Nanobody design against a YugN family protein

The target is a YugN family protein from Sporosarcina, possibly a single domain of it: MDFINTGLEDISVTFPIAKEVAAKYDLVLAGQWDYERVTFDKKYTVAEGIYYLRVYAITPGGDIGSNDAVLEFITPQLGKHYYPHGVEYGEDEFYPPFVVNDCKKTIAAFVKDLQAVNLK

The starting nanobody, numbered sequentially along its chain like the target, is: QVQLQESGGGLVQPGGSLRLSCAASGSTSSIYSMGWYRQAPGKQRELVAAINIYGYTYYADSVKGRFTISRDNAKNTVYLQMNSLKPEDTAVYYCTAWSIRTKKDYWGQGTQVTVSS

Backbone model:
Amino acid sequence: MDFINTGLEDISVTFPIAKEVAAKYDLVLAGQWDYERVTFDKKYTVAEGIYYLRVYAITPGGDIGSNDAVLEFITPQLGKHYYPHGVEYGEDEFYPPFVVNDCKKTIAAFVKDLQAVNLK
Amino acid sequence: QVQLQESGGGLVQPGGSLRLSCAASGSTSSIYSMGWYRQAPGKQRELVAAINIYGYTYYADSVKGRFTISRDNAKNTVYLQMNSLKPEDTAVYYCTAWSIRTKKDYWGQGTQVTVSS
Repeated sequence: MDFINTGLEDISVTFPIAKEVAAKYDLVLAGQWDYERVTFDKKYTVAEGIYYLRVYAITPGGDIGSNDAVLEFITPQLGKHYYPHGVEYGEDEFYPPFVVNDCKKTIAAFVKDLQAVNLK
Repeated sequence: QVQLQESGGGLVQPGGSLRLSCAASGSTSSIYSMGWYRQAPGKQRELVAAINIYGYTYYADSVKGRFTISRDNAKNTVYLQMNSLKPEDTAVYYCTAWSIRTKKDYWGQGTQVTVSS
């Protein structure tokens, strides 16, 4: 499930700032390291299973580990985790309404805080 | 759906050179980056080199100064020039592509590189 029109795609901030602000909303840096990609995950463990809100960012100019790395965000997703196959994001998947509502609130709060430090 | 076709692997002596090629086909318009992973027997797969649509390159420390990645955006093809090859470069080399739209990584079938006397 994609979250469109959130204002997140209009945000550009440095990686240290994004990480600090994301942590306030339980958006933690995923264990996946990449030279140009970062994912912040919020995990939901609920009766229906395990779900992830995934906030994606890229660094067009390179190294995520650099204090100079500037993030540009792309469309965040909510998905259901199926071990060992991974996360499914299809619109026909069941998403608990309270999880969807919390994702919307989390993204809106994250965007609001990032607007104060937006490089754009 | 993206398909990746690798070529250029083989057997080479230490100090030799190889050039790997990978052509992407299918839904290629959203490919943001392409690169090469390698996996030696009993080892985990590791990122060797990558290049994005803006021309930014990444290299693993173990290959810096010896390997060069390049991209032909018009052909959706990447090249890995491997110079000064060492026995520790022996691995299966996998071409990869990442789509910014689908957020999926696509993988080639792999090509064997063997560096041996």

All structures and binding outcomes described here are computed predictions rather than experimental measurements.

1. The first design makes the change Y58F in the binder's CDR2, where the tyrosine rests against target Y35. Computed binding is essentially unchanged, and the starting design is kept. Phenylalanine meets Y35 as well, which suggests that the tyrosine's hydroxyl contributes little.

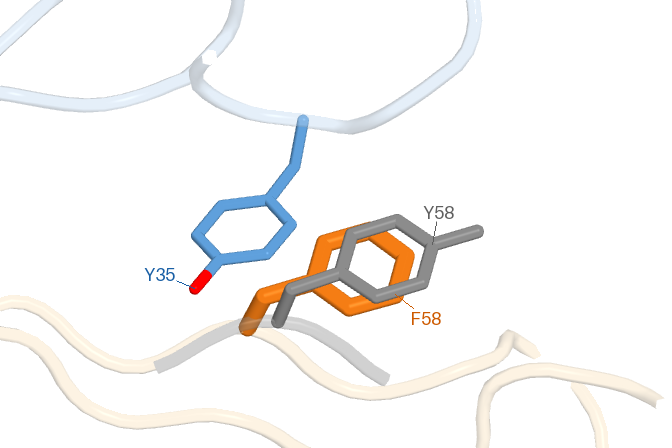
Y58F beside target Y35, with the old side chain in gray, the new one in orange and target residues in blue. The close-ups each come from a single predicted structure, whose polar contacts are dashed; the text goes by what most predictions agree on, which may be fewer bonds.

2. Binder Y56, also in CDR2, lies against target loop residues Y35, G61 and G62. With Y56D, the design is predicted to bind far worse, and the change is dropped. No reliable bound structure emerges. Glycines leave backbone exposed for a flat ring to cover, and a short, charged aspartate is probably a poor substitute.

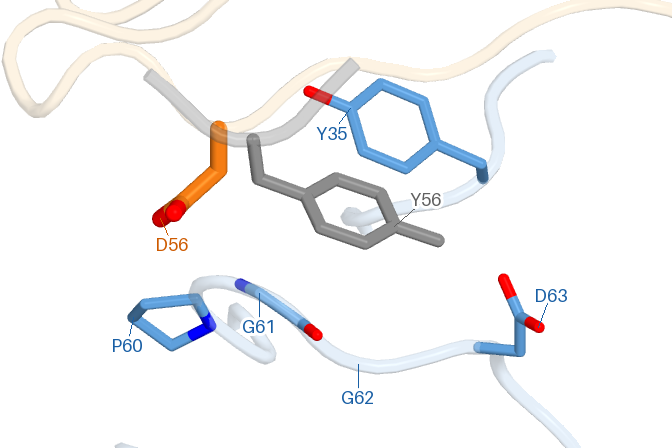
Y56D with target Y35, P60, G61, G62 and D63.

3. Y58W puts a larger ring in place of the binder tyrosine that touches target Y35. Predicted binding stays about level, so the starting design stands. Tryptophan keeps the contact with Y35, while binder Y56 loses its own. Extra aromatic surface seems to bring no net benefit here.

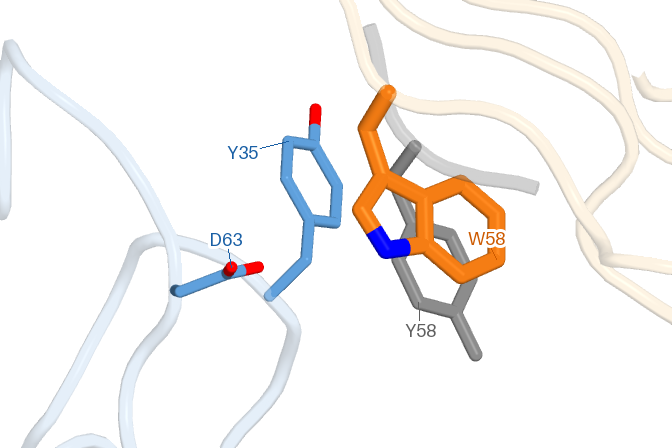
Y58W near target Y35 and D63.

4. Y54G removes a CDR2 side chain that leans on target P60. The design is predicted to bind about as well as before, and it is not adopted. Glycine makes no lasting contact with the target, so the ring's contact with the proline appears dispensable.

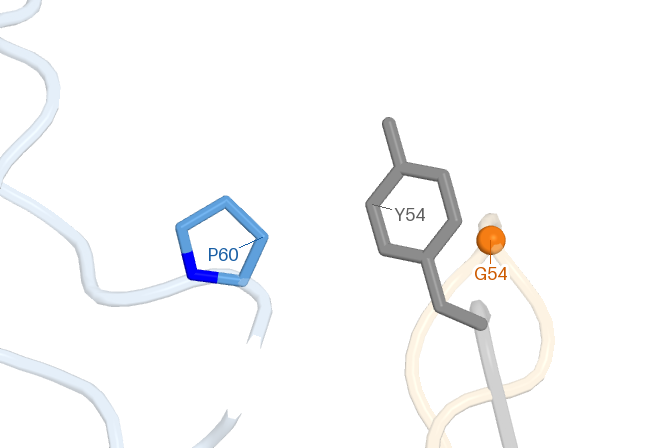
Y54G next to target P60.

5. In CDR3, binder K103 lies along target Y56 and I74 and hydrogen-bonds to the backbone of T75. Shortening it with K103A sends computed binding sharply down, and lysine is retained. The model cannot place this binder with confidence. Alanine presumably lacks both the long carbon chain that covers nonpolar surface and the amino group that can donate a hydrogen bond.

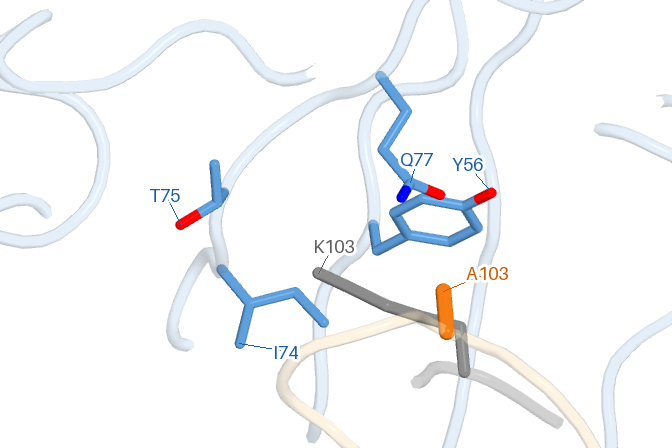
K103A with target Y56, I74, T75 and Q77.

6. W98F shrinks a CDR3 ring that touches target R37, I58 and I74. The change is computed to be roughly neutral and is not carried forward. Phenylalanine stays against R37 but no longer reaches the isoleucines. Elsewhere, binder N52 loses its hydrogen bond to target E36, and binder K103 gains contact with target Q77. These contacts do not readily explain the even result.

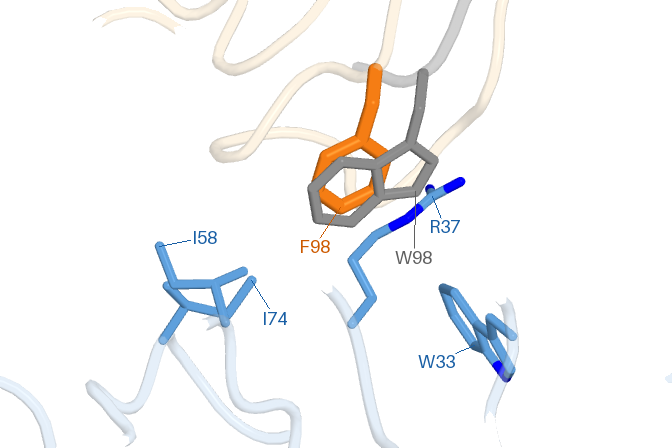
W98F among target W33, R37, I58 and I74.

7. Binder D105 in CDR3 forms a salt bridge with target R37, and D105N replaces its carboxylate with a neutral amide. Predicted binding is weaker, so aspartate stays. The bound arrangement becomes uncertain. Because the two side chains are nearly the same size, the missing negative charge is the likely cause.

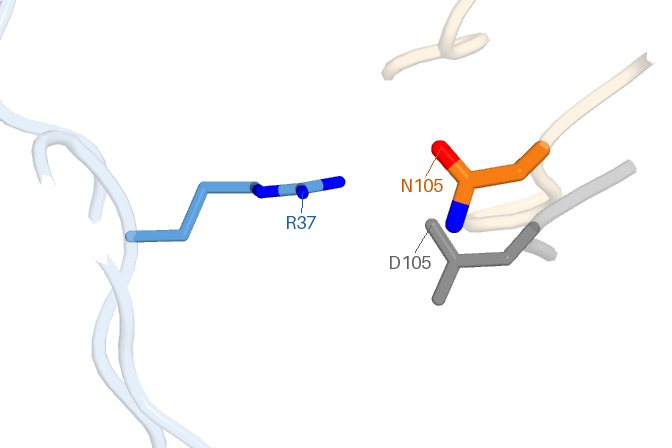
D105N and target R37.

8. N52Y alters a CDR2 residue that hydrogen-bonds to target E36 and to the backbone of P60. This change is computed to be strongly unfavorable and is set aside. The prediction settles on no dependable complex. A bulky ring probably cannot fit where the small amide links two target loops.

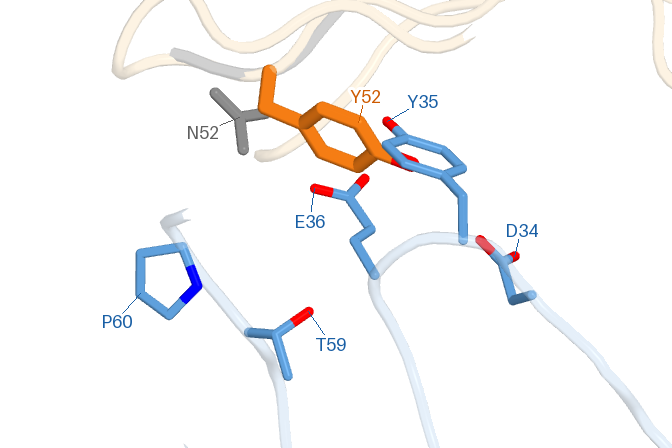
N52Y laid onto the earlier design's pose, with target D34, Y35, E36, T59 and P60.

9. Binder Y32 in CDR1 sits against target E36 and I58. Y32R makes predicted binding much weaker, and the starting design remains the best design so far. No trustworthy pose is found. Arginine could in principle pair with E36, but the site seems to need a ring that can also cover the nonpolar I58.

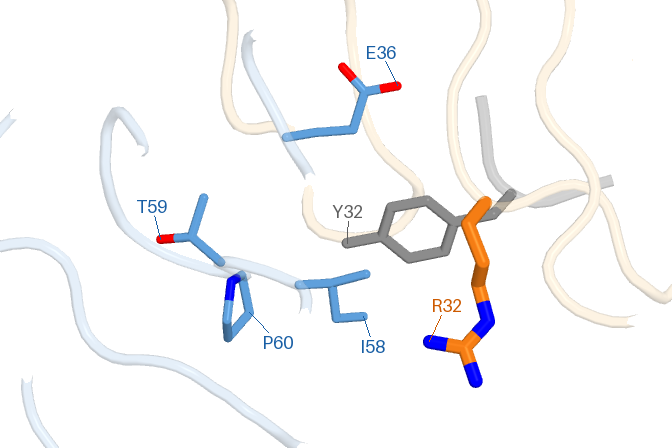
Y32R with target E36, I58, T59 and P60.

10. The neighboring binder residue, S33, hydrogen-bonds to target E36. With S33R, computed binding goes up, and this becomes the best design so far. The arginine forms salt bridges with target D34 and E36, hydrogen-bonds to Y35, and lies against Y35 and R37. Binder Y32 also gains a hydrogen bond to E36. A long, positive side chain suits this acidic loop, apparently enough to outweigh the nearby like charge of R37.

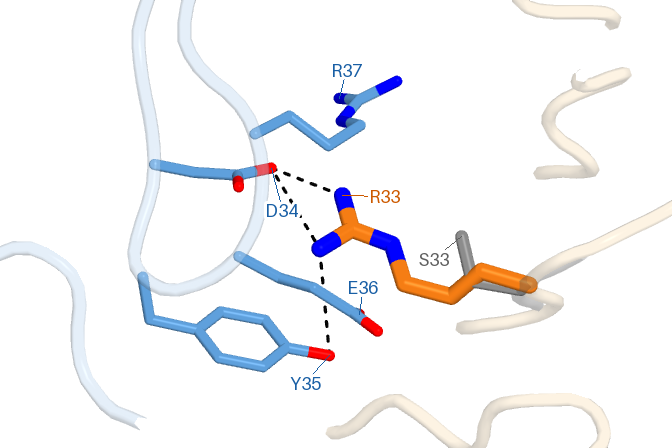
S33R at target D34, Y35, E36 and R37.

11. R33K exchanges the binder's new arginine, which engages target D34 through R37, for another positive residue. The design is predicted to bind worse than the best design so far, and R33 is kept. Lysine retains the salt bridge to D34 and remains close to R37, but loses the links to E36 and Y35. Charge alone seems insufficient: arginine's broad, flat guanidinium group can serve several partners at once.

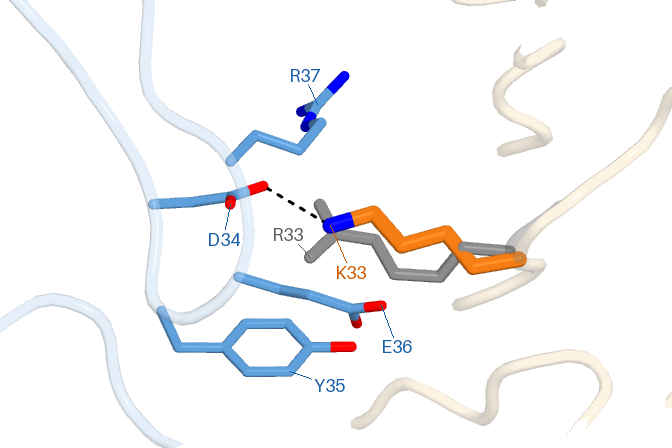
R33K beside target D34, Y35, E36 and R37.

12. R33E reverses the charge of the binder residue that bridges target D34 and E36. Computed binding goes down, so arginine again stays. Glutamate still touches and hydrogen-bonds to target Y35, and it forms a salt bridge with R37. However, it gives up the pairing with the acids and brings negative charge close to E36, which probably costs more than the new bridge returns.

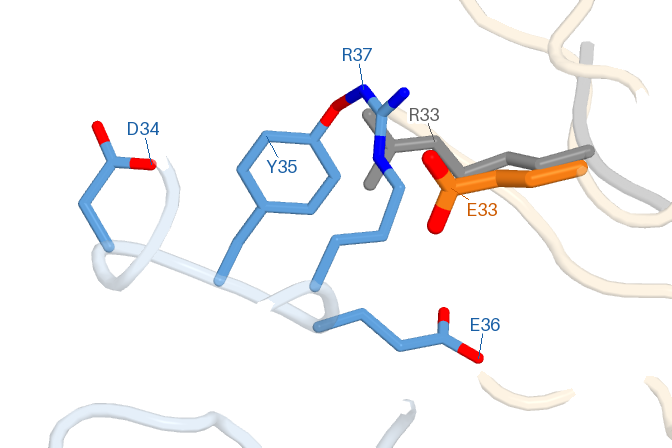
R33E facing target D34, Y35, E36 and R37.

13. Y58R, added to the design carrying S33R, replaces the binder ring that rests on target Y35. Predicted binding is far stronger, and the design with both changes becomes the best design so far. Arginine keeps the contact with Y35 and adds a salt bridge to target D63, although binder N52 loses its hydrogen bond to the P60 backbone. The charge pair is the likely source of the gain, since tyrosine, phenylalanine and tryptophan all touch Y35 but cannot supply it.

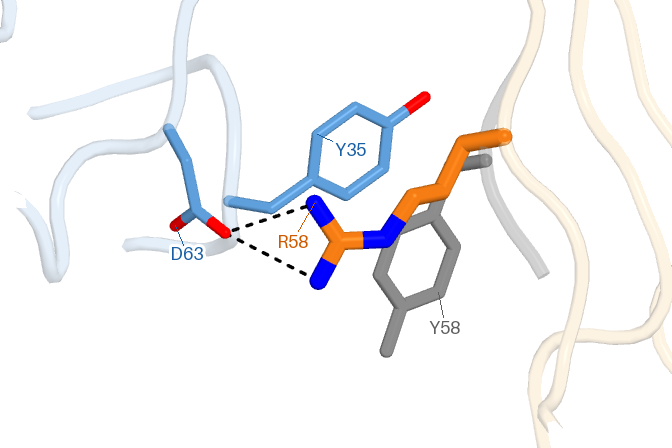
Y58R with target Y35 and D63.

14. K103L places a branched, nonpolar residue where the binder's lysine touches target Y56 and I74 and bonds to the T75 backbone. The change is computed to be unfavorable and is discarded. Leucine preserves the contacts with Y56 and I74 but not the hydrogen bond. Together with the alanine result, this suggests that both the lysine's carbon chain and its polar tip matter.

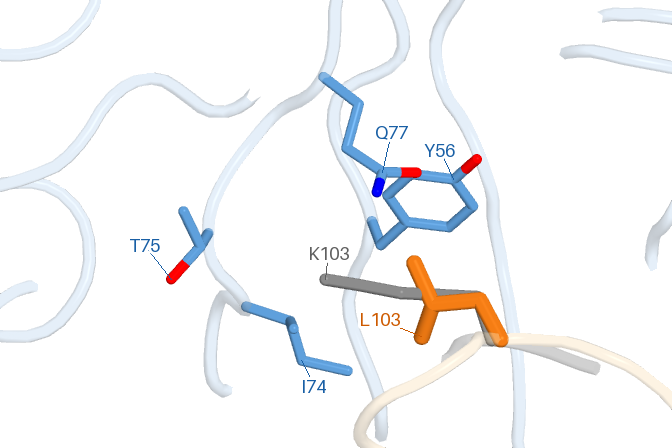
K103L near target Y56, I74, T75 and Q77.

15. W98R introduces a positive charge where the binder's tryptophan meets target R37, I58 and I74. The design is predicted to bind much worse, and W98 is retained. The model yields no convincing placement. Arginine would face a like charge in R37 and cover the isoleucines poorly, either of which could account for the loss.

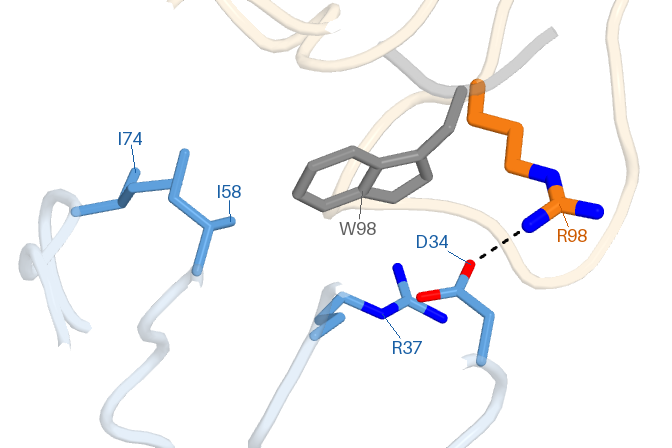
W98R with target D34, R37, I58 and I74.

16. W98F, now made alongside S33R and Y58R, again reduces the binder ring that spans target R37, I58 and I74. Computed binding goes down, and tryptophan stays. As before, phenylalanine touches only R37. This time binder R33 also loses its close fit against R37, while binder K103 gains contact with target T75. The larger ring may help seat R33, which would explain why a change that is neutral in the starting design carries a cost here.

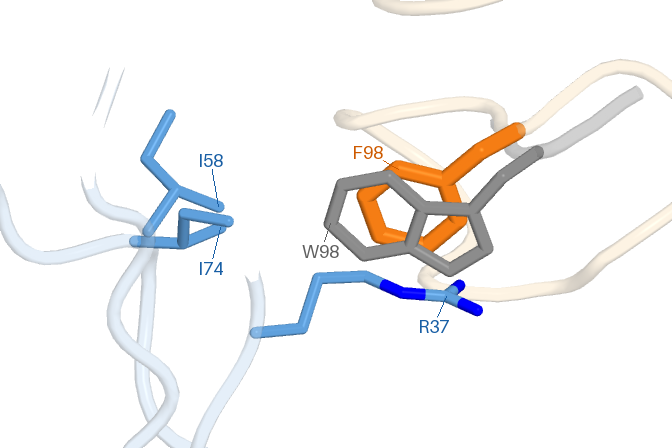
W98F beside target R37, I58 and I74.

The best design overall carries S33R and Y58R. It is predicted to bind far better than the starting nanobody, and its modelled interface is moderately confident. Its sequence is: QVQLQESGGGLVQPGGSLRLSCAASGSTSSIYRMGWYRQAPGKQRELVAAINIYGYTRYADSVKGRFTISRDNAKNTVYLQMNSLKPEDTAVYYCTAWSIRTKKDYWGQGTQVTVSS

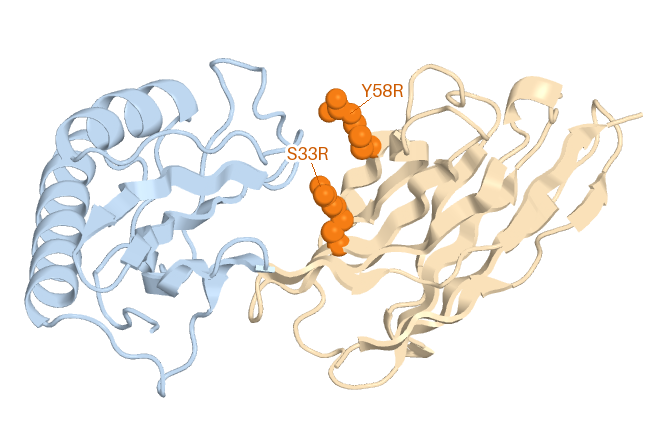
The whole final complex, with the target in pale blue, the binder in pale orange and the side chains changed by S33R and Y58R as orange spheres.

Against this target, the predictions favor arginines that reach acidic loop residues while lying against Y35: binder R33 for target D34 and E36, and binder R58 for target D63. Lysine and glutamate both fall short of arginine at position 33, and swapping one ring for another at 58 gains nothing.

The rest of the interface favors its original chemistry. On the binder, that means a ring at 32 against target E36 and I58, a small polar residue at 52 for E36, and a ring at 56 over the target loop around G61. In CDR3, it means tryptophan at 98 across target R37, I58 and I74, lysine at 103 reaching the T75 backbone, and an acid at 105 paired with R37. Binder Y54 appears expendable, at least in the starting design, while L47 and I100 touch the target but are untested.

The predictions argue against arginine at binder position 32 or 98, aspartate at 56, a bulky ring at 52, a nonpolar residue at 103, and loss of the charge at 105. Added positive charge appears to help where it reaches a target acid while preserving the contacts already there.